Engineer: The target is a DUF3572 domain-containing protein, with this sequence: MPFSADRAEVLGLKALTWLAGNEELLPIFLGSSGASLSDLRDRVNDPEFLGAVLDFLLMDDSWVMAFCDHEGVPYPSLVEARATLPGGEQVHWT

The starting nanobody, numbered sequentially along its chain, is: QVQLVEYGGGSVQAGGYLRLSCVASGSDGEVLLFGWYRQAPGKERELVASITKGGATDYADSVKGRFTISRDNAKNTVYLQMNSLKPEDTAVYYCAAPVLSDRIRLYWGQGTQVTVSS

Analyst: All the structures and binding effects we discuss come from computation, and none is a laboratory measurement.

Engineer: What does V31I+K53S do to the binder?

Analyst: Predicted affinity falls sharply. Neither V31 in CDR1 nor K53 in CDR2 keeps a steady hold on the target, yet the variant cannot be placed reliably. The contacts don't explain the loss.

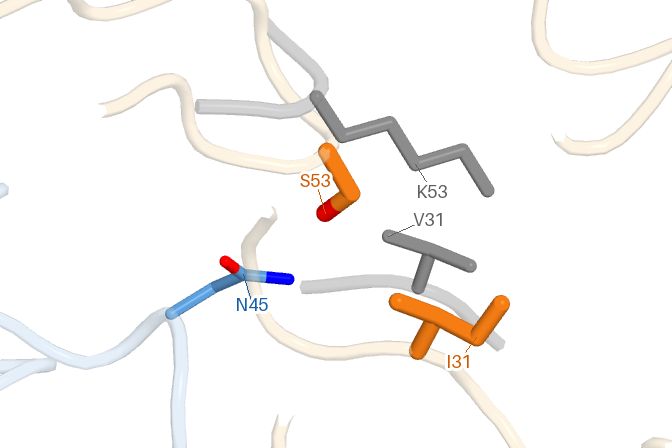
V31I+K53S is shown near target N45, with old side chains gray, new ones orange and target residues blue. Dashes in these pictures mark polar contacts in a single prediction; the description keeps to bonds found in a majority of the models.

Engineer: How about L32K+T57S?

Analyst: That is expected to hurt badly, and no dependable complex emerges. L32 in CDR1 rests against target V44, while T57 in CDR2 only grazes the target. A charged lysine may suit the greasy valine poorly, but the changes aren't separated.

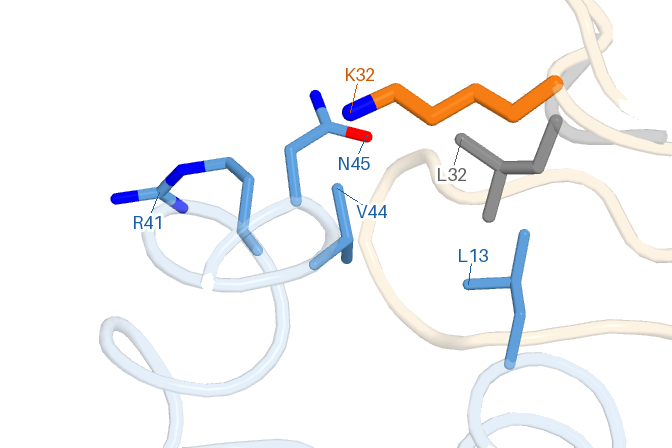
L32K is overlaid on the parent's pose, near target L13, R41, V44 and N45.

Engineer: And L33Y+A56Y+L100D?

Analyst: It is a far poorer predicted binder, with an uncertain pose. In the parent, L33 lies against target L13 and K14, A56 against target D6, and L100 in CDR3 against target R41 and V44. The tyrosines may crowd their sites, and aspartate gives up a hydrophobic surface.

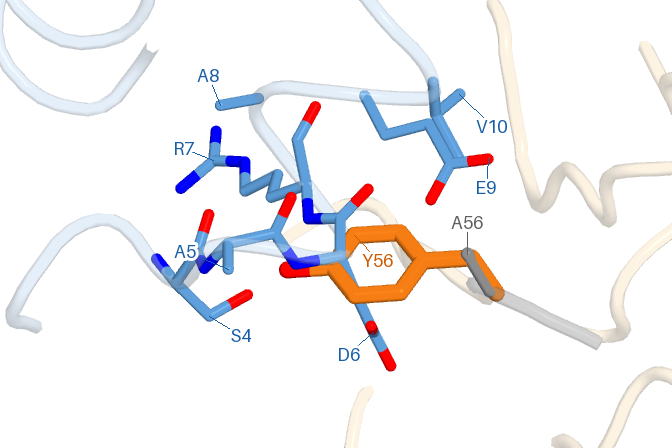
A56Y is overlaid on the parent's pose, beside target S4 through V10.

Engineer: What happens with L33M+S50T+D102L?

Analyst: Predicted affinity drops steeply, again without a trustworthy pose. The changes affect L33's packing site, S50 in CDR2, which hydrogen-bonds to target K14, and D102 in CDR3, which skims target R41. Disturbing two neighbors of that lysine could be costly. The starting design remains the parent.

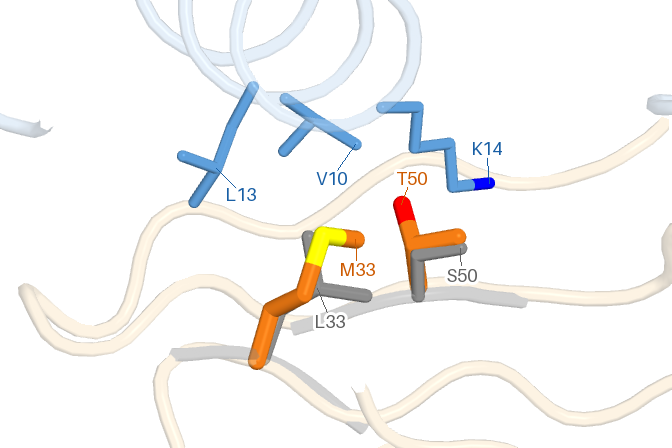
L33M+S50T is overlaid on the parent's pose, near target V10, L13 and K14.

Engineer: What about A56R+P98G+L106E?

Analyst: This is a much better predicted binder and becomes the parent. Where alanine simply touched target D6, R56 forms salt bridges with both D6 and E9. In CDR3, G98 gives up most of proline's contact with target T17. E106 packs against and hydrogen-bonds to target H70, which leucine hardly reached, although it sits near the like charge of target E71.

The framework engages more too: binder Y37 packs against target E71, and binder L47 makes a backbone hydrogen bond with target G72 and leans on V73. Glycine may let the loop settle differently, but no single change can take the credit.

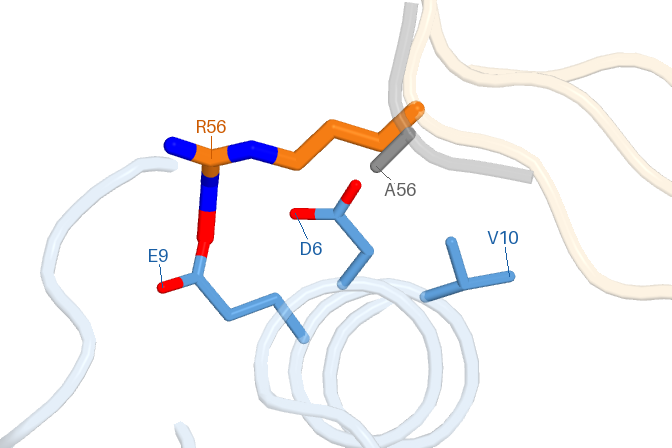
A56R is shown with target D6, E9 and V10.

Engineer: What does S101T do on that parent?

Analyst: It is expected to help, and it is carried forward. Serine and threonine alike only brush target R41, but their CDR3 neighbors gain: L100 packs against target V44, and R103 against target A20 and L40. Binder L32 and L33 let go of target L13, and binder T52 of target V10. The branched threonine may favor a loop shape that fits better.

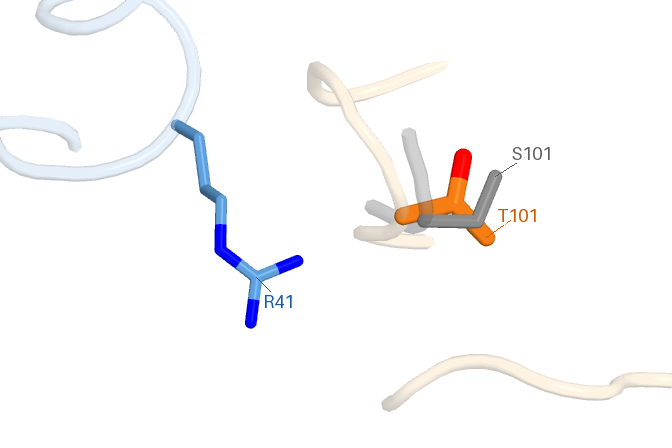
S101T is shown beside target R41.

Engineer: And T57Y+D58H+E106N?

Analyst: The combination is predicted to be very harmful, leaving the pose unresolved. It puts a bulky ring at the lightly engaged position 57, removes the CDR2 acid D58 that forms a salt bridge with target R7, and shortens the side chain bonded to target H70. Either polar contact could matter.

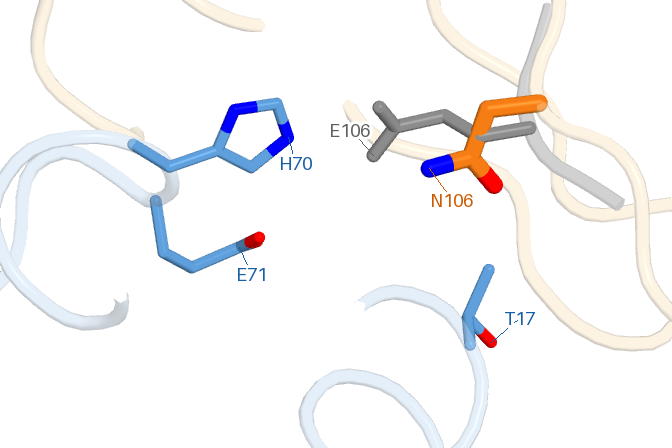
E106N is overlaid on the parent's pose, near target T17, H70 and E71.

Engineer: How does D102L fare alone?

Analyst: Predicted affinity falls. Aspartate grazes target L40 and R41, and leucine grazes just R41. Binder L32 and L33 regain target L13, but L100 loses target V44, and R103 loses its packing and backbone hydrogen bond at target A20. The aspartate may support the loop's arrangement.

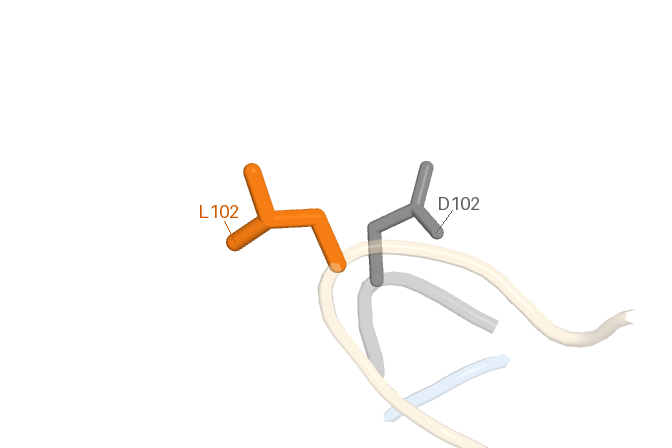
D102L is shown with no target residue close enough to draw.

Engineer: What about E106D?

Analyst: That is expected to hurt a great deal. Aspartate still hydrogen-bonds to target H70 but no longer packs against it. Binder L100 and R103 also lose target V44 and A20, respectively, despite gains at target L13 and K14. The charge is unchanged, so glutamate's extra reach seems to matter.

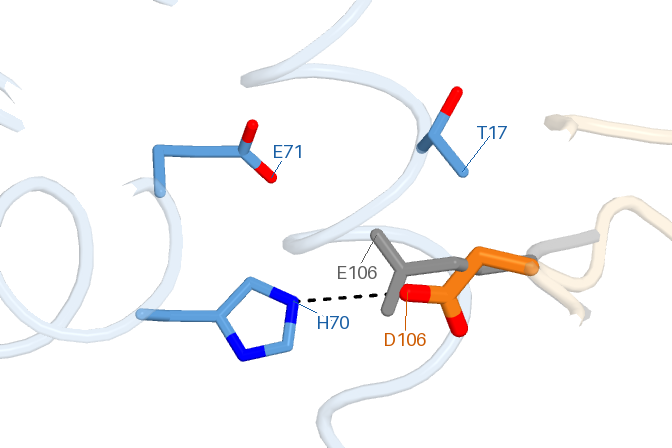
E106D is shown with target T17, H70 and E71.

Engineer: And I104Q?

Analyst: It makes a far poorer predicted binder, with no reliable placement. I104 in CDR3 lies against L13, L16 and T17 on a target helix. A polar amide is probably a poor cover for that largely hydrophobic patch.

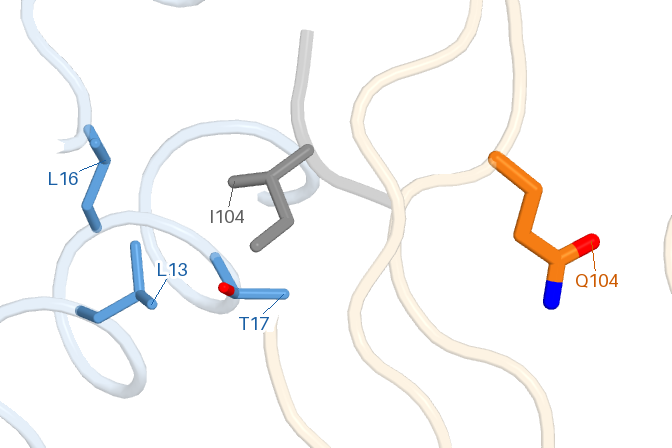
I104Q is overlaid on the parent's pose, near target L13, L16 and T17.

Engineer: What comes of D102E+R103E+I104T?

Analyst: A large fall in predicted affinity. E102 still only skims target R41, and E103 loses arginine's hold on target A20 and L40. The smaller T104 touches target T17 and A20 but leaves L13 and L16. Reversing a charge and trimming a hydrophobic side chain could both contribute.

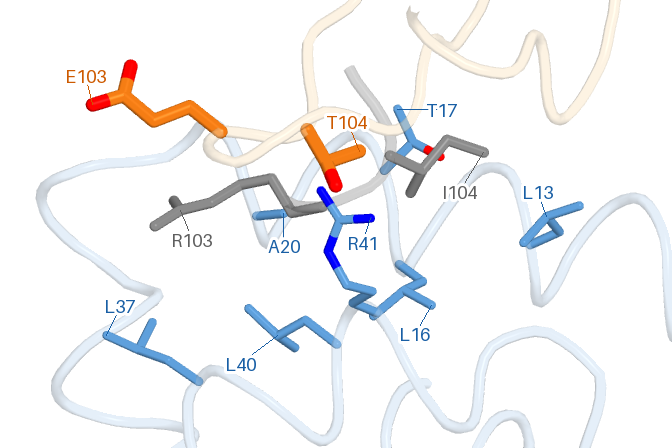
R103E+I104T is shown among target L13, L16, T17, A20, L37, L40 and R41.

Engineer: How about R103F+R105G?

Analyst: The pair is predicted to be harmful. Binder position 105 hardly meets target T17 either way, while F103 finds no lasting contact. Arginine offers a long stem for packing and a tip that donates a hydrogen bond to the backbone of target A20, and phenylalanine lacks that donor. Glycine might also loosen the loop.

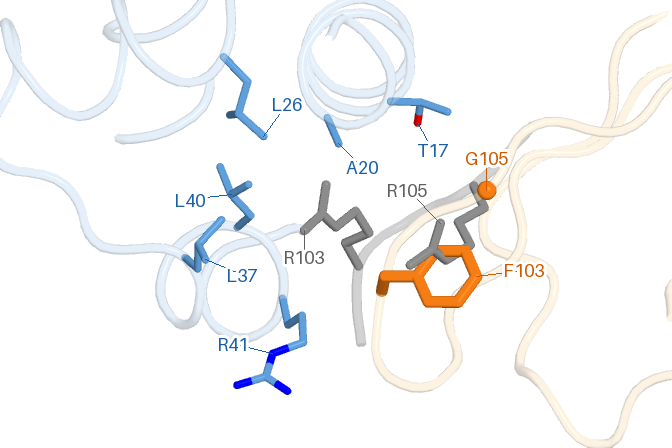
R103F+R105G is shown near target T17, A20, L26, L37, L40 and R41.

Engineer: And R56Q+L100Y+R105K?

Analyst: Predicted affinity falls a long way. Q56 touches target D6 without salt bridges, and K105 makes no steady contact. Y100 gains a hydrogen bond to target R41 but loses V44, and binder R103 comes away from target A20 and L40. The damage could lie in either loop.

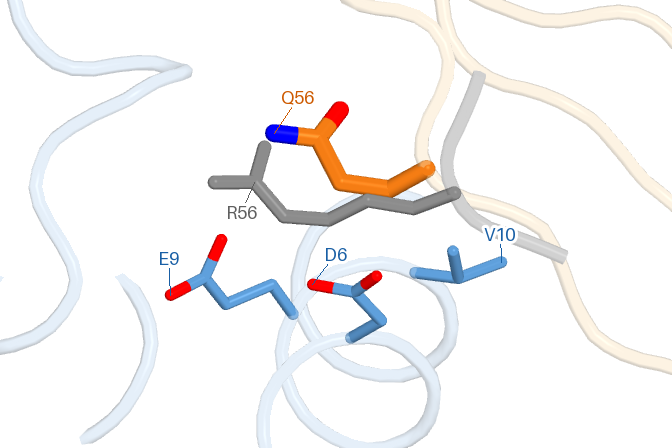
R56Q is shown with target D6, E9 and V10.

Engineer: What does F34M+R56A do?

Analyst: It is a better predicted binder, so it becomes the parent. CDR1 position 34 has no steady target contact before or after, and A56 touches target D6 without arginine's salt bridges. Binder Y37 gains a hydrogen bond to target K14, L33 regains target L13 and T52 regains target V10, while I104 leaves target L13 and L16. Methionine may act by repacking the nanobody itself. That is not isolated, but the salt bridges appear dispensable here.

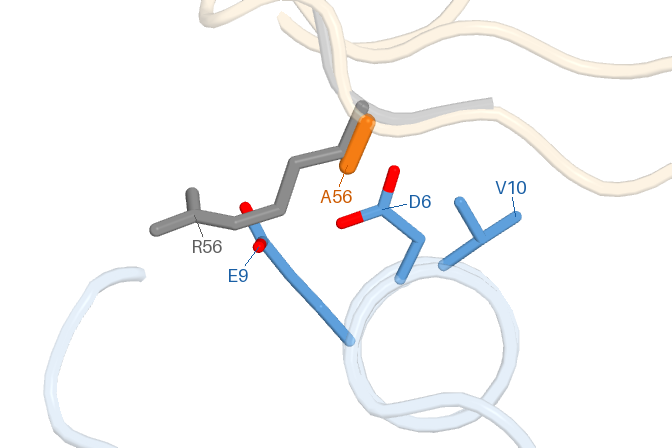
R56A is shown with target D6, E9 and V10.

Engineer: What about S50T+T101N?

Analyst: This is expected to hurt considerably. T50 keeps the hydrogen bond to target K14 and adds packing against V10 and K14. N101 only brushes target R41, as threonine did, but binder R103 stops packing against target A20 and L40. That fits a loop-shaping role for T101, though S50T may share the blame.

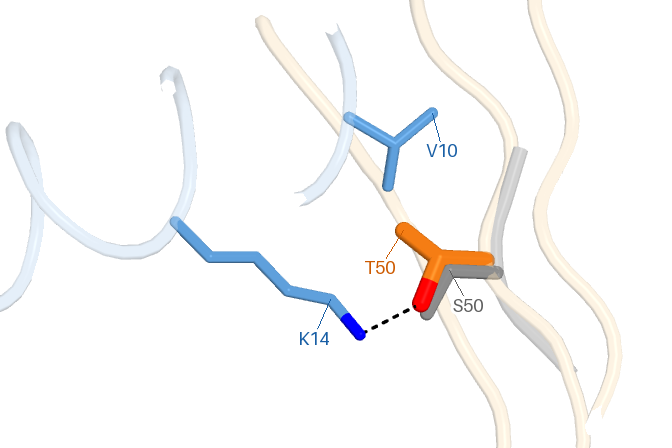
S50T is shown with target V10 and K14.

Engineer: And A56L+R103Q?

Analyst: It is a poorer predicted binder. L56 reaches target E9 as well as D6, but places a greasy side chain against acids. The shorter Q103 loses the backbone bond to target A20 and only grazes A20 and L40. Binder Y37 also loses its bond to target K14, and binder I104 loses a contact it has in the parent with target V44.

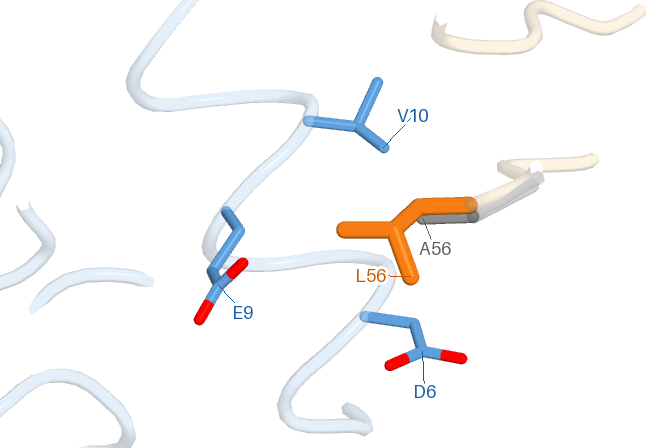
A56L is shown with target D6, E9 and V10.

Engineer: How does A56R+T101D+R103S fare?

Analyst: Predicted affinity declines. R56 restores a salt bridge with target E9, but D101 merely skims target R41, and S103 loses arginine's contacts, probably being too short. Binder Y37, T52 and I104 each lose a contact too. The salt bridge does not offset the rest.

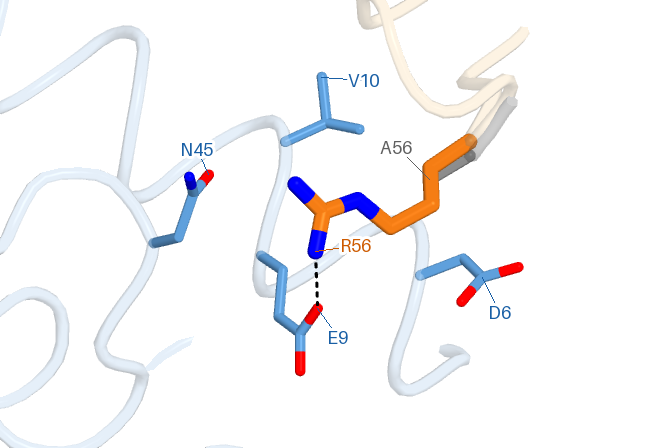
A56R is shown near target D6, E9, V10 and N45.

Engineer: What happens with S50W+D102Y?

Analyst: Those changes are predicted to be harmful. W50 trades serine's hydrogen bond to target K14 for packing, and Y102, like aspartate, only grazes target L37, L40 and R41. New contacts appear, including a salt bridge from binder D61 to target R7, but binder R103 loses its bond to target A20 and its packing against L40. The lost hydrogen bonds may outweigh the gains.

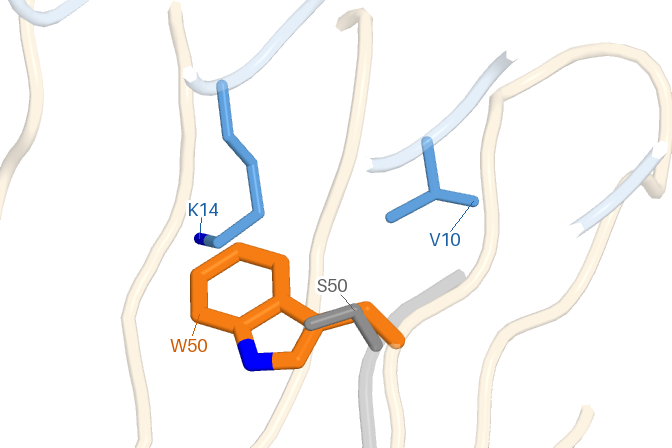
S50W is shown with target V10 and K14.

Engineer: And I104L?

Analyst: It is predicted to be harmless, with about the same affinity, and the parent stays. Both side chains rest against target T17 and V44. Similar size and hydrophobicity seem to count for more than where the chain branches.

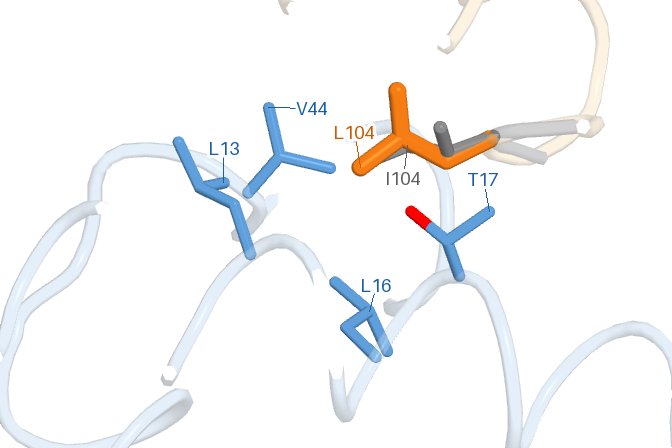
I104L is shown with target L13, L16, T17 and V44.

Engineer: Which design comes out best overall?

Analyst: The one carrying F34M+P98G+S101T+L106E, a far better predicted binder than the start, with a confidently modelled interface. Its sequence is: QVQLVEYGGGSVQAGGYLRLSCVASGSDGEVLLMGWYRQAPGKERELVASITKGGATDYADSVKGRFTISRDNAKNTVYLQMNSLKPEDTAVYYCAAGVLTDRIREYWGQGTQVTVSS

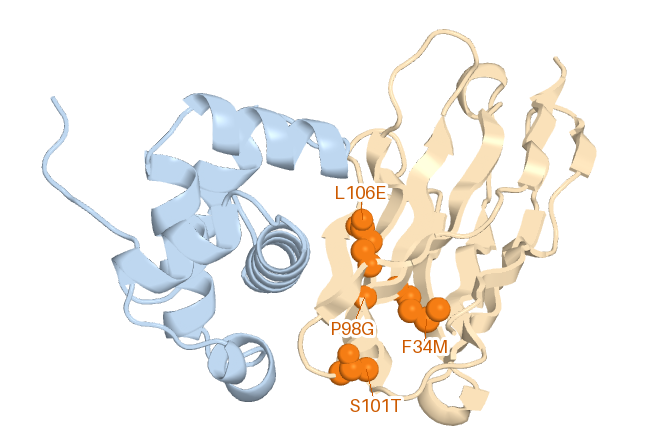
The final complex shows the target in pale blue and the binder in pale orange, with side chains that differ from the start as orange spheres.

Engineer: So what does this target want from a binder?

Analyst: The predictions favor isoleucine or leucine at binder 104, against target T17 and V44, and glutamate rather than aspartate at 106, reaching target H70. They favor threonine at 101 and aspartate at 102, which seem to position CDR3 while hardly touching the target.

From combined changes, and so less certainly, they favor keeping R103 at target A20 and L40, leucines at 32, 33 and 100 over the target's L13 and V44, S50 bonded to target K14, and D58 paired with target R7. Alanine suffices at 56, and M34 and G98 come with predicted gains. Framework Y37, R45 and L47, never varied, hold the target's H70 to V73 stretch.

The predictions argue against a polar residue at 104, shortening 106, leucine at 102 and, more tentatively, replacing R103. An added salt bridge or extra packing is not expected to pay when CDR3 loses its fit.